# Minibinder variants against a MoaD/ThiS family protein

The starting design is an 86-residue helical minibinder that rests its first two helices against a MoaD/ThiS family protein.

Target sequence: MRIEVNHEGEVLSVESESPMTISELLNQLEIHSSTVLVVHDDTIVPHTSRIESDISLELIVVSSGG

Starting binder: SYEEARREVFNYTRLAFMYYYNNGGSQTIVNALYEEAEALGISDEELLQIMEEARAEIHAEHGEQDPEMMVKYDEFLRAVEELINQ

This is the structural model for those sequences.
């Protein structure tokens, strides 16, 4: 399956032969899960969500204060 | 393990609150926090306890500099309580 990840305007592609959680995806991309939220179809989805088929995700980088 | 699940929900709570605060509120992130806790086997009562622990840490880090943040945190906590009681 192919997972597209939009991170700060850059689209990353991940190929996987097996399902994985969003947490596992972030770890594979070397993105700290403590810094991002994940959006699918305009809905924030938990890091425990499983990815079982082709999907496009957006990462929202969360920072403290302005 | 339970300790790992608890730690992950604690970390997600902090991240979720910062999003909630930065966006002036968000029912979407309140729902996502609840779902994260449920998926990890954390009970509703334990989630509220974790949120109180996260509140204390956030207060120590930001509370004197940004008292409005603590008001928003209490609003966030209340939104989760309302979700639990539906």
């Amino acid at each position: 399956m192919r997972i597209e990840v939009n991170h700060e305007g850059e689209v990353l592609s991940v190929e996987s032969e097996s399902p994985m959680t969003i947490s596992e995806l972030l770890n594979q991309l070397e993105i700290h899960s403590s810094t991002v939220l994940v959006v699918h179809d305009d809905t924030i989805v938990p890091h425990t969500s499983r990815i079982e088929s082709d999907i496009s995700l957006e990462l929202i980088v969360v920072s403290s204060g302005g | 393990s339970y300790e790992e699940a608890r730690r992950e929900v604690f970390n997600y709570t902090r991240l979720a609150f910062m999003y909630y605060y930065n966006n002036g509120g968000s029912q979407t992130i309140v729902n996502a926090l609840y779902e994260e806790a449920e998926a990890l086997g954390i009970s509703d009562e334990e989630l509220l306890q974790i949120m109180e622990e996260a509140r204390a840490e956030i207060h120590a880090e930001h509370g004197e500099q940004d008292p409005e943040m603590m008001v928003k945190y209490d609003e966030f906590l209340r939104a989760v309580e309302e979700l639990i009681n539906q």

From helix 1, binder Y12, L15 and Y19 gather around target L37, a strand residue. From helix 2, binder T28, I29 and A32 cover target loop residue I44, while binder E36 hydrogen-bonds to the backbone of target H47 and T48. All structures and effects on binding are computed, not measured. Mutated positions always belong to the binder.

## Variant 1

Following Y to F at position 12 and L to K at position 40, the binder is predicted to bind far less tightly. Binder Y12 lies against target L37 and H47, and binder L40 against target T48, but the variant cannot be placed reliably. Either the missing hydroxyl or the new charge could be responsible.

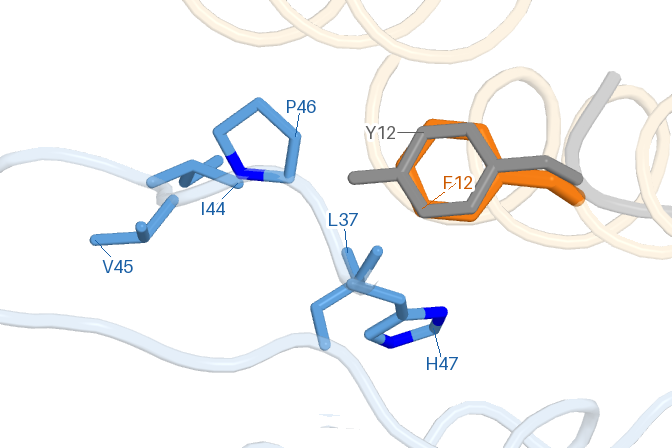
Y to F at position 12, old side chain gray and new orange, with target L37, I44 and H47 in blue. Dashes in these pictures mark polar contacts in a single prediction; the text follows the consensus of the predictions, so the two can differ.

## Variant 2

With M to F at position 18 and A to G at position 39, the modelled interface becomes much stronger, making this the current lead. On helix 1, methionine only grazes target V62, whereas phenylalanine rests on target S64. On helix 2, glycine gives up most contact with target T48. The flat ring may suit the target's serine- and glycine-rich tail, but neither mutation is isolated here.

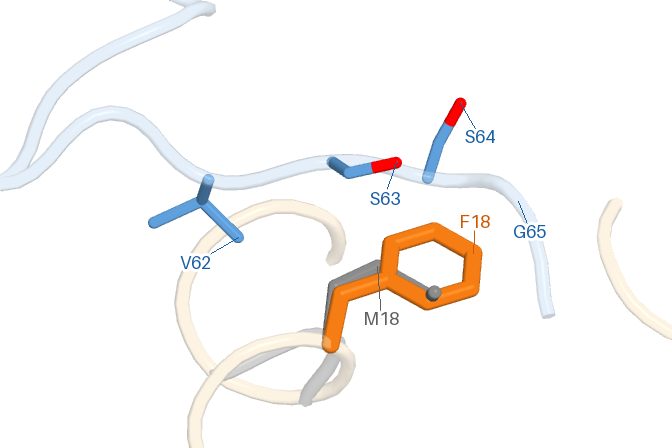
M to F at position 18, with target V62 through G65.

## Variant 3

For the binder carrying T to W at position 28 and E to H at position 36, predicted association is strongly disfavored relative to the current lead. No dependable arrangement emerges. Tryptophan may crowd target I44, where threonine fits, and histidine may fail to replace glutamate's hydrogen bonds to the target backbone.

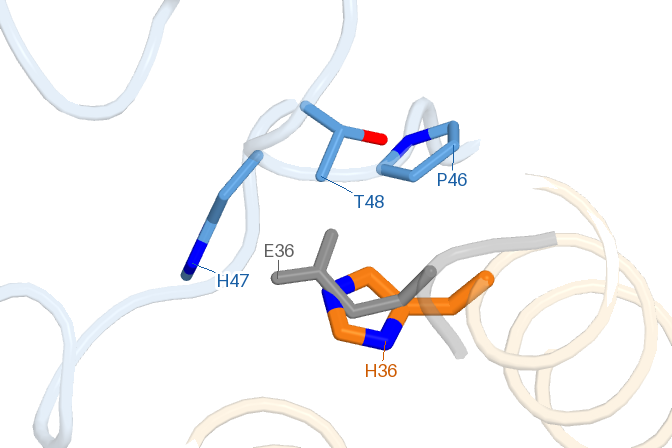
E to H at position 36, with target P46, H47 and T48.

## Variant 4

With L to F at position 40, predicted affinity worsens. Both side chains lean from helix 2 onto target T48, so the contacts do not explain the loss. The larger, rigid ring may fit less comfortably.

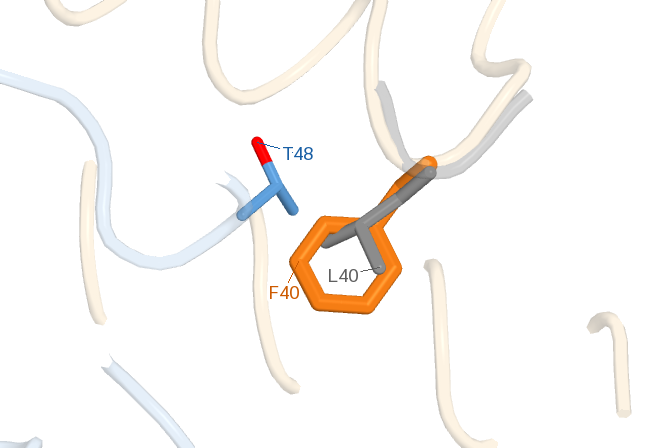
L to F at position 40, beside target T48.

## Variant 5

H to Y at position 62 is expected to leave binding about as it is. From helix 3, histidine hydrogen-bonds to the backbone of target S64. Tyrosine also bonds to that serine and touches target G65, apparently an even trade. Histidine stays.

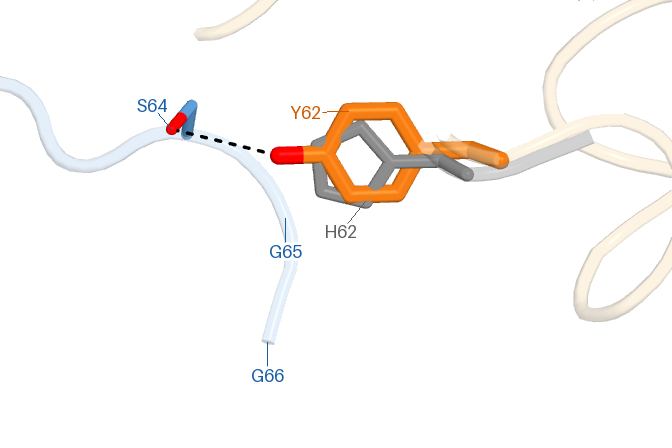
H to Y at position 62, with target S64, G65 and G66.

## Variant 6

The variant with N to K at position 22 and the current lead are predicted to bind about equally. Asparagine brushes target S63, while lysine finds no lasting partner, suggesting that this contact contributes little. Lysine is not adopted.

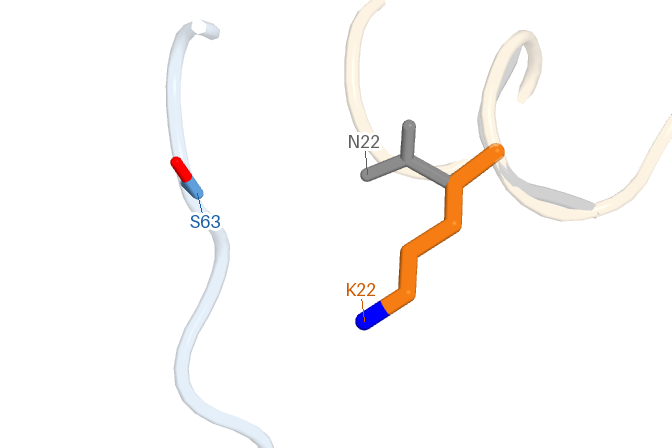
N to K at position 22, with target S63.

## Variant 7

Following R to H at position 14, the binder is expected to hold about as tightly as the current lead. This helix 1 arginine only skims target S64, so histidine probably sacrifices little by losing touch. Arginine remains.

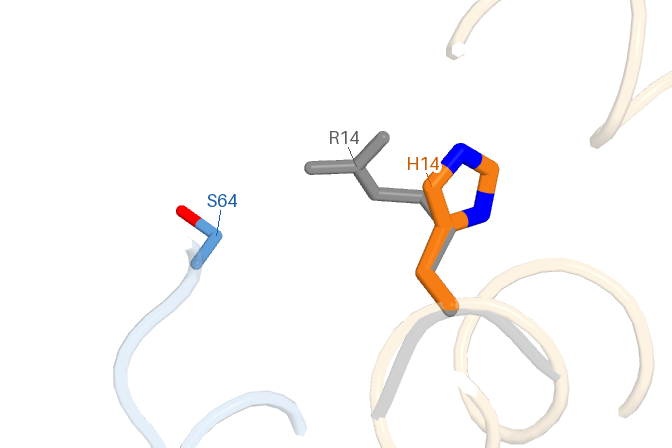
R to H at position 14, with target S64.

## Variant 8

With E to D at position 8, the modelled interface becomes neither clearly stronger nor weaker. Neither acid engages the target consistently from this part of helix 1, which likely makes side-chain length unimportant. Glutamate is kept.

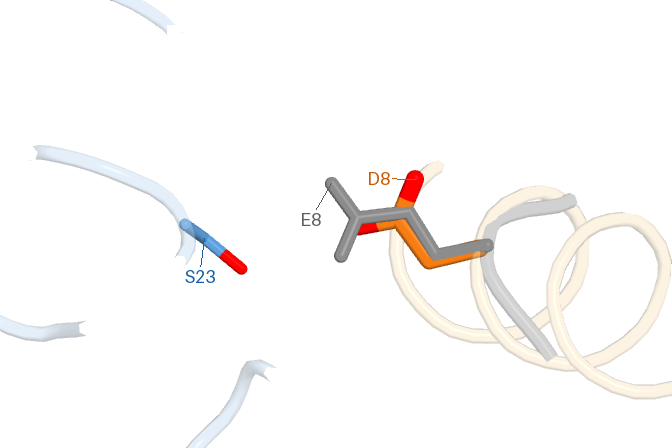
E to D at position 8, with target S23.

## Variant 9

For the binder carrying E to L at position 35, predicted association is favored over the current lead, and the mutation carries forward. Both residues sit against target P46 from helix 2. Leucine plausibly gives the nonpolar proline ring a better partner, without the cost of partly shielding a charge from water.

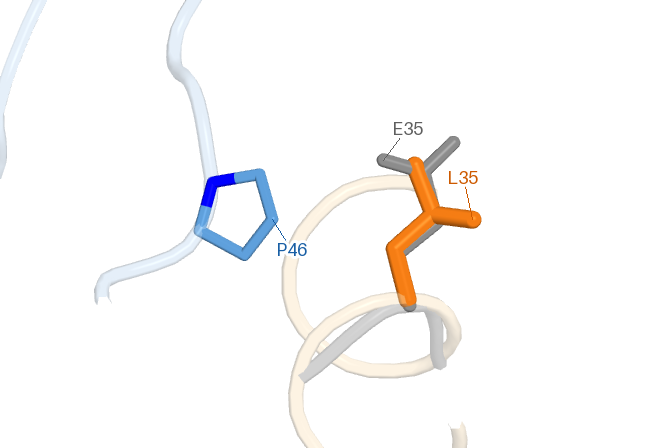
E to L at position 35, beside target P46.

## Variant 10

With Y to L at position 12, computed affinity falls sharply. Tyrosine spans target L37 and H47, whereas the leucine variant has no reliable placement. Hydrophobicity alone seems insufficient to replace tyrosine's reach, ring and hydroxyl.

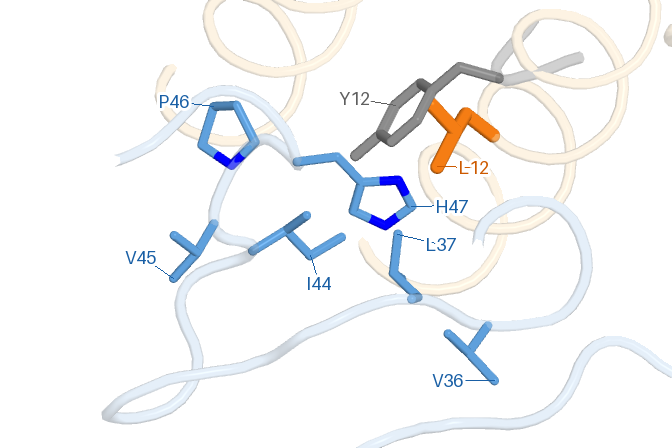
Y to L at position 12, with target L37, I44 and H47.

## Variant 11

T to D at position 28 is expected to improve binding, and this variant becomes the current lead. Threonine contacts only target I44. Aspartate keeps that contact, reaches target T43 and hydrogen-bonds to the target I44 backbone, while binder A32 settles back against the same isoleucine. A carboxylate is a good acceptor for a loop's backbone NH, which probably explains the gain.

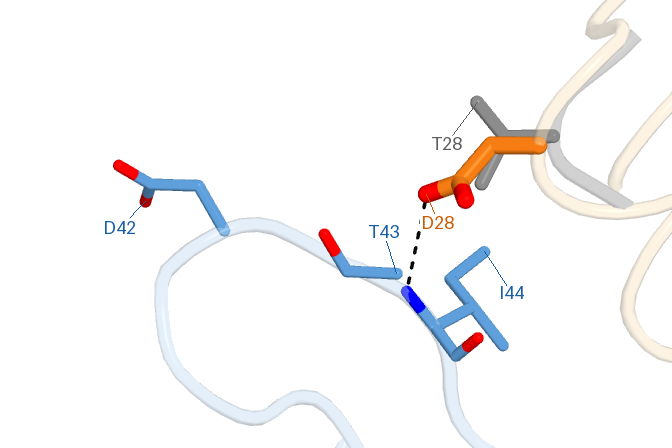
T to D at position 28, with target D42, T43 and I44.

## Variant 12

The variant with N to H at position 22 is predicted to bind much like the current lead. Asparagine here has no persistent contact, while histidine hydrogen-bonds to the target S63 backbone and touches target G66. Holding a flexible tail still may cost what these contacts return. Asparagine stays.

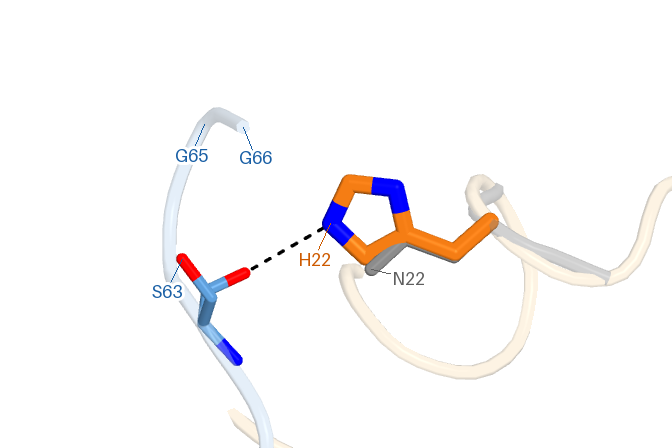
N to H at position 22, with target S63, G65 and G66.

## Variant 13

Following F to M at position 18 and L to E at position 35, the binder is predicted to bind less tightly. Methionine meets target V62 instead of S64 and G65, and glutamate returns a charge beside target P46. Variant 9 suggests that losing leucine contributes, leaving the ring's share uncertain.

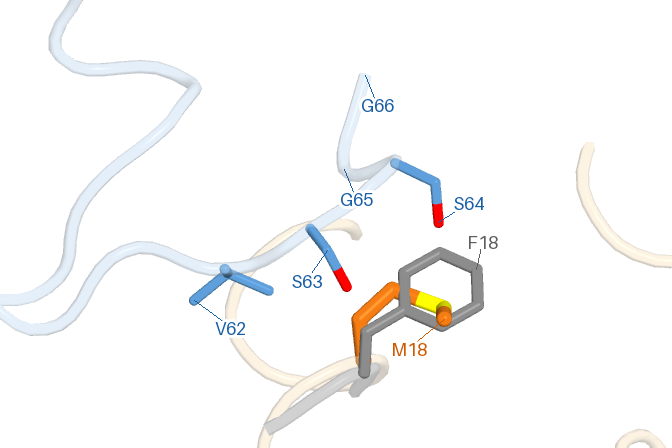
F to M at position 18, with target V62 through G66.

## Variant 14

With Y to V at position 12, the modelled interface becomes far weaker. No trustworthy bound arrangement appears. Short, branched valine probably cannot bridge target L37 and H47 as tyrosine does, and it is also a poor helix former.

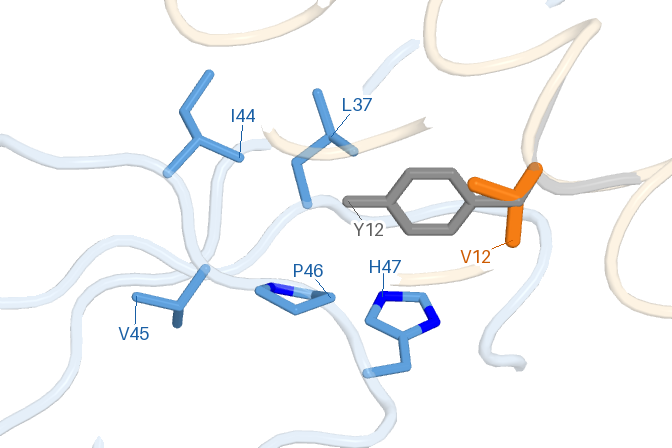
Y to V at position 12, overlaid on the earlier design's pose, with target L37, I44 and H47.

## Variant 15

For the binder carrying D to T at position 28 and E to Q at position 52, predicted association is disfavored relative to the current lead. Threonine still touches target I44 but loses the backbone hydrogen bond and the contact with target T43. Position 52, on helix 3, has no stable target contact either way. Together with variant 11, this points to position 28.

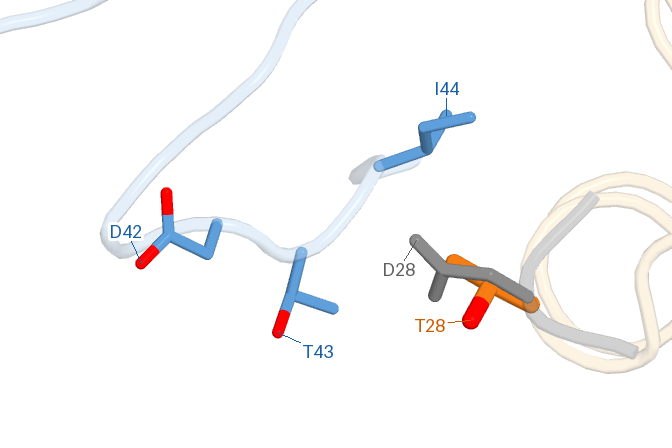
D to T at position 28, with target D42, T43 and I44.

## Variant 16

With L to Q at position 15, predicted affinity drops steeply. Leucine nestles among target S34, T35, V36, L37 and V62. Glutamine packs only against target S34, although it hydrogen-bonds to the backbone of target S33, S34 and V36. Those bonds apparently cannot repay the lost nonpolar packing and the cost of stripping water from an amide.

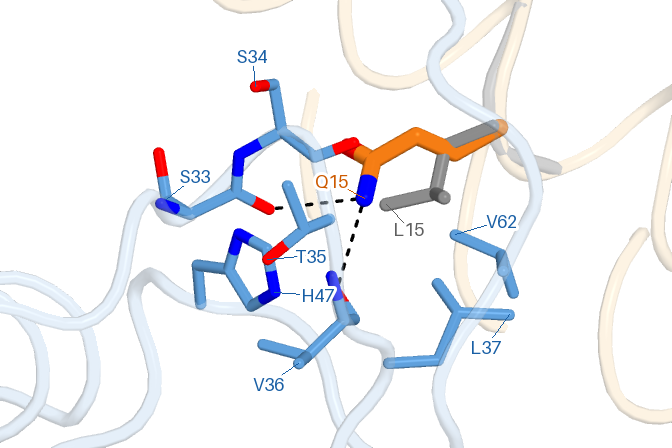
L to Q at position 15, with target S33 through L37 and V62.

## Variant 17

D to I at position 28 with E to N at position 36 is expected to weaken binding greatly. Isoleucine touches target I44 without bonding to its backbone. Asparagine, shorter than glutamate, scarcely reaches target P46, H47 and T48, and binder L35 also loses target P46. Helix 2 seems to loosen at both polar anchors, though their shares cannot be separated.

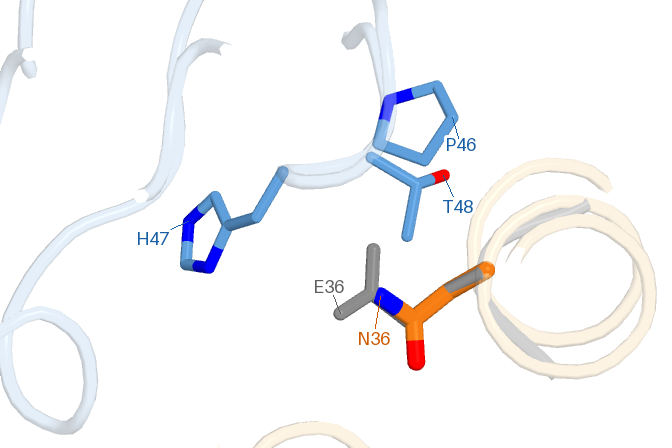
E to N at position 36, with target P46, H47 and T48.

## Variant 18

The variant with N to E at position 22 and the current lead bind about equally in the prediction. Glutamate adds only a glancing contact with target S63 and is not kept. Tolerance of either charge suggests a position at the interface's watery rim.

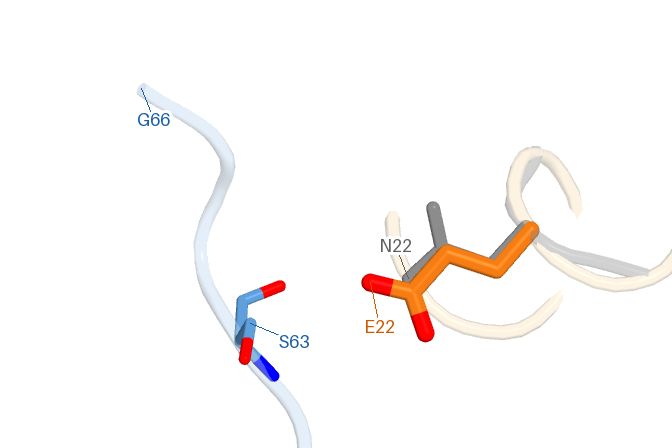
N to E at position 22, with target S63 and G66.

## Variant 19

Following F to E at position 18 and E to L at position 36, the binder is predicted to bind far less tightly. Position 18 trades target S64 and G65 for V62 and S63, hydrogen-bonding to the latter. Leucine touches target P46 and T48, but its side chain cannot accept hydrogen bonds from the backbone. Either change could account for the loss.

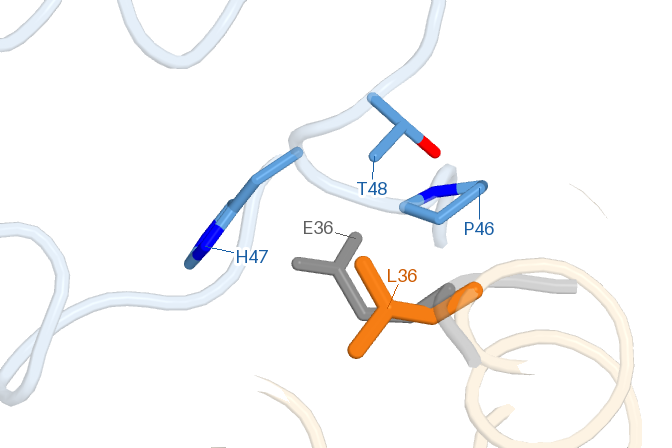
E to L at position 36, with target P46, H47 and T48.

## The best design

Variant 11 ranks best overall, with far better predicted binding than the start. It carries M to F at position 18, T to D at position 28, E to L at position 35 and A to G at position 39.

Final binder: SYEEARREVFNYTRLAFFYYYNNGGSQDIVNALYLEAEGLGISDEELLQIMEEARAEIHAEHGEQDPEMMVKYDEFLRAVEELINQ

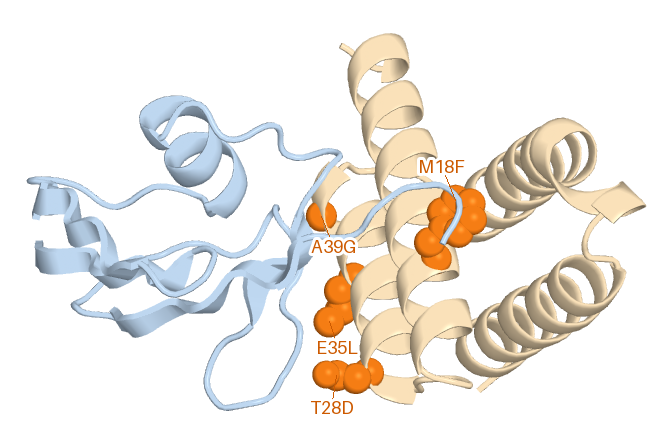
The final complex, with the target pale blue, the binder pale orange and side chains that differ from the start as orange spheres.

## What this target wants

The predictions favor a largely nonpolar center, with binder Y12, L15, Y19, I29 and A32 covering target L37 and I44. Of these, only positions 12 and 15 are varied, and they favor tyrosine and leucine respectively. Leucine is also preferred at position 35, against target P46, and at position 40, against target T48. Binder F18, on the target's tail, and binder G39 are supported as a pair.

Around that center, the predictions favor carboxylates that reach loop backbone: binder D28 for target I44, and binder E36 for target H47 and T48, although position 36 only ever changes alongside another. The substitutions tried at binder positions 8, 14, 22 and 62 matter little.

They disfavor smaller aliphatic residues at position 12, a polar amide at 15, a phenyl ring at 40, and giving up the acids at 28 and 36.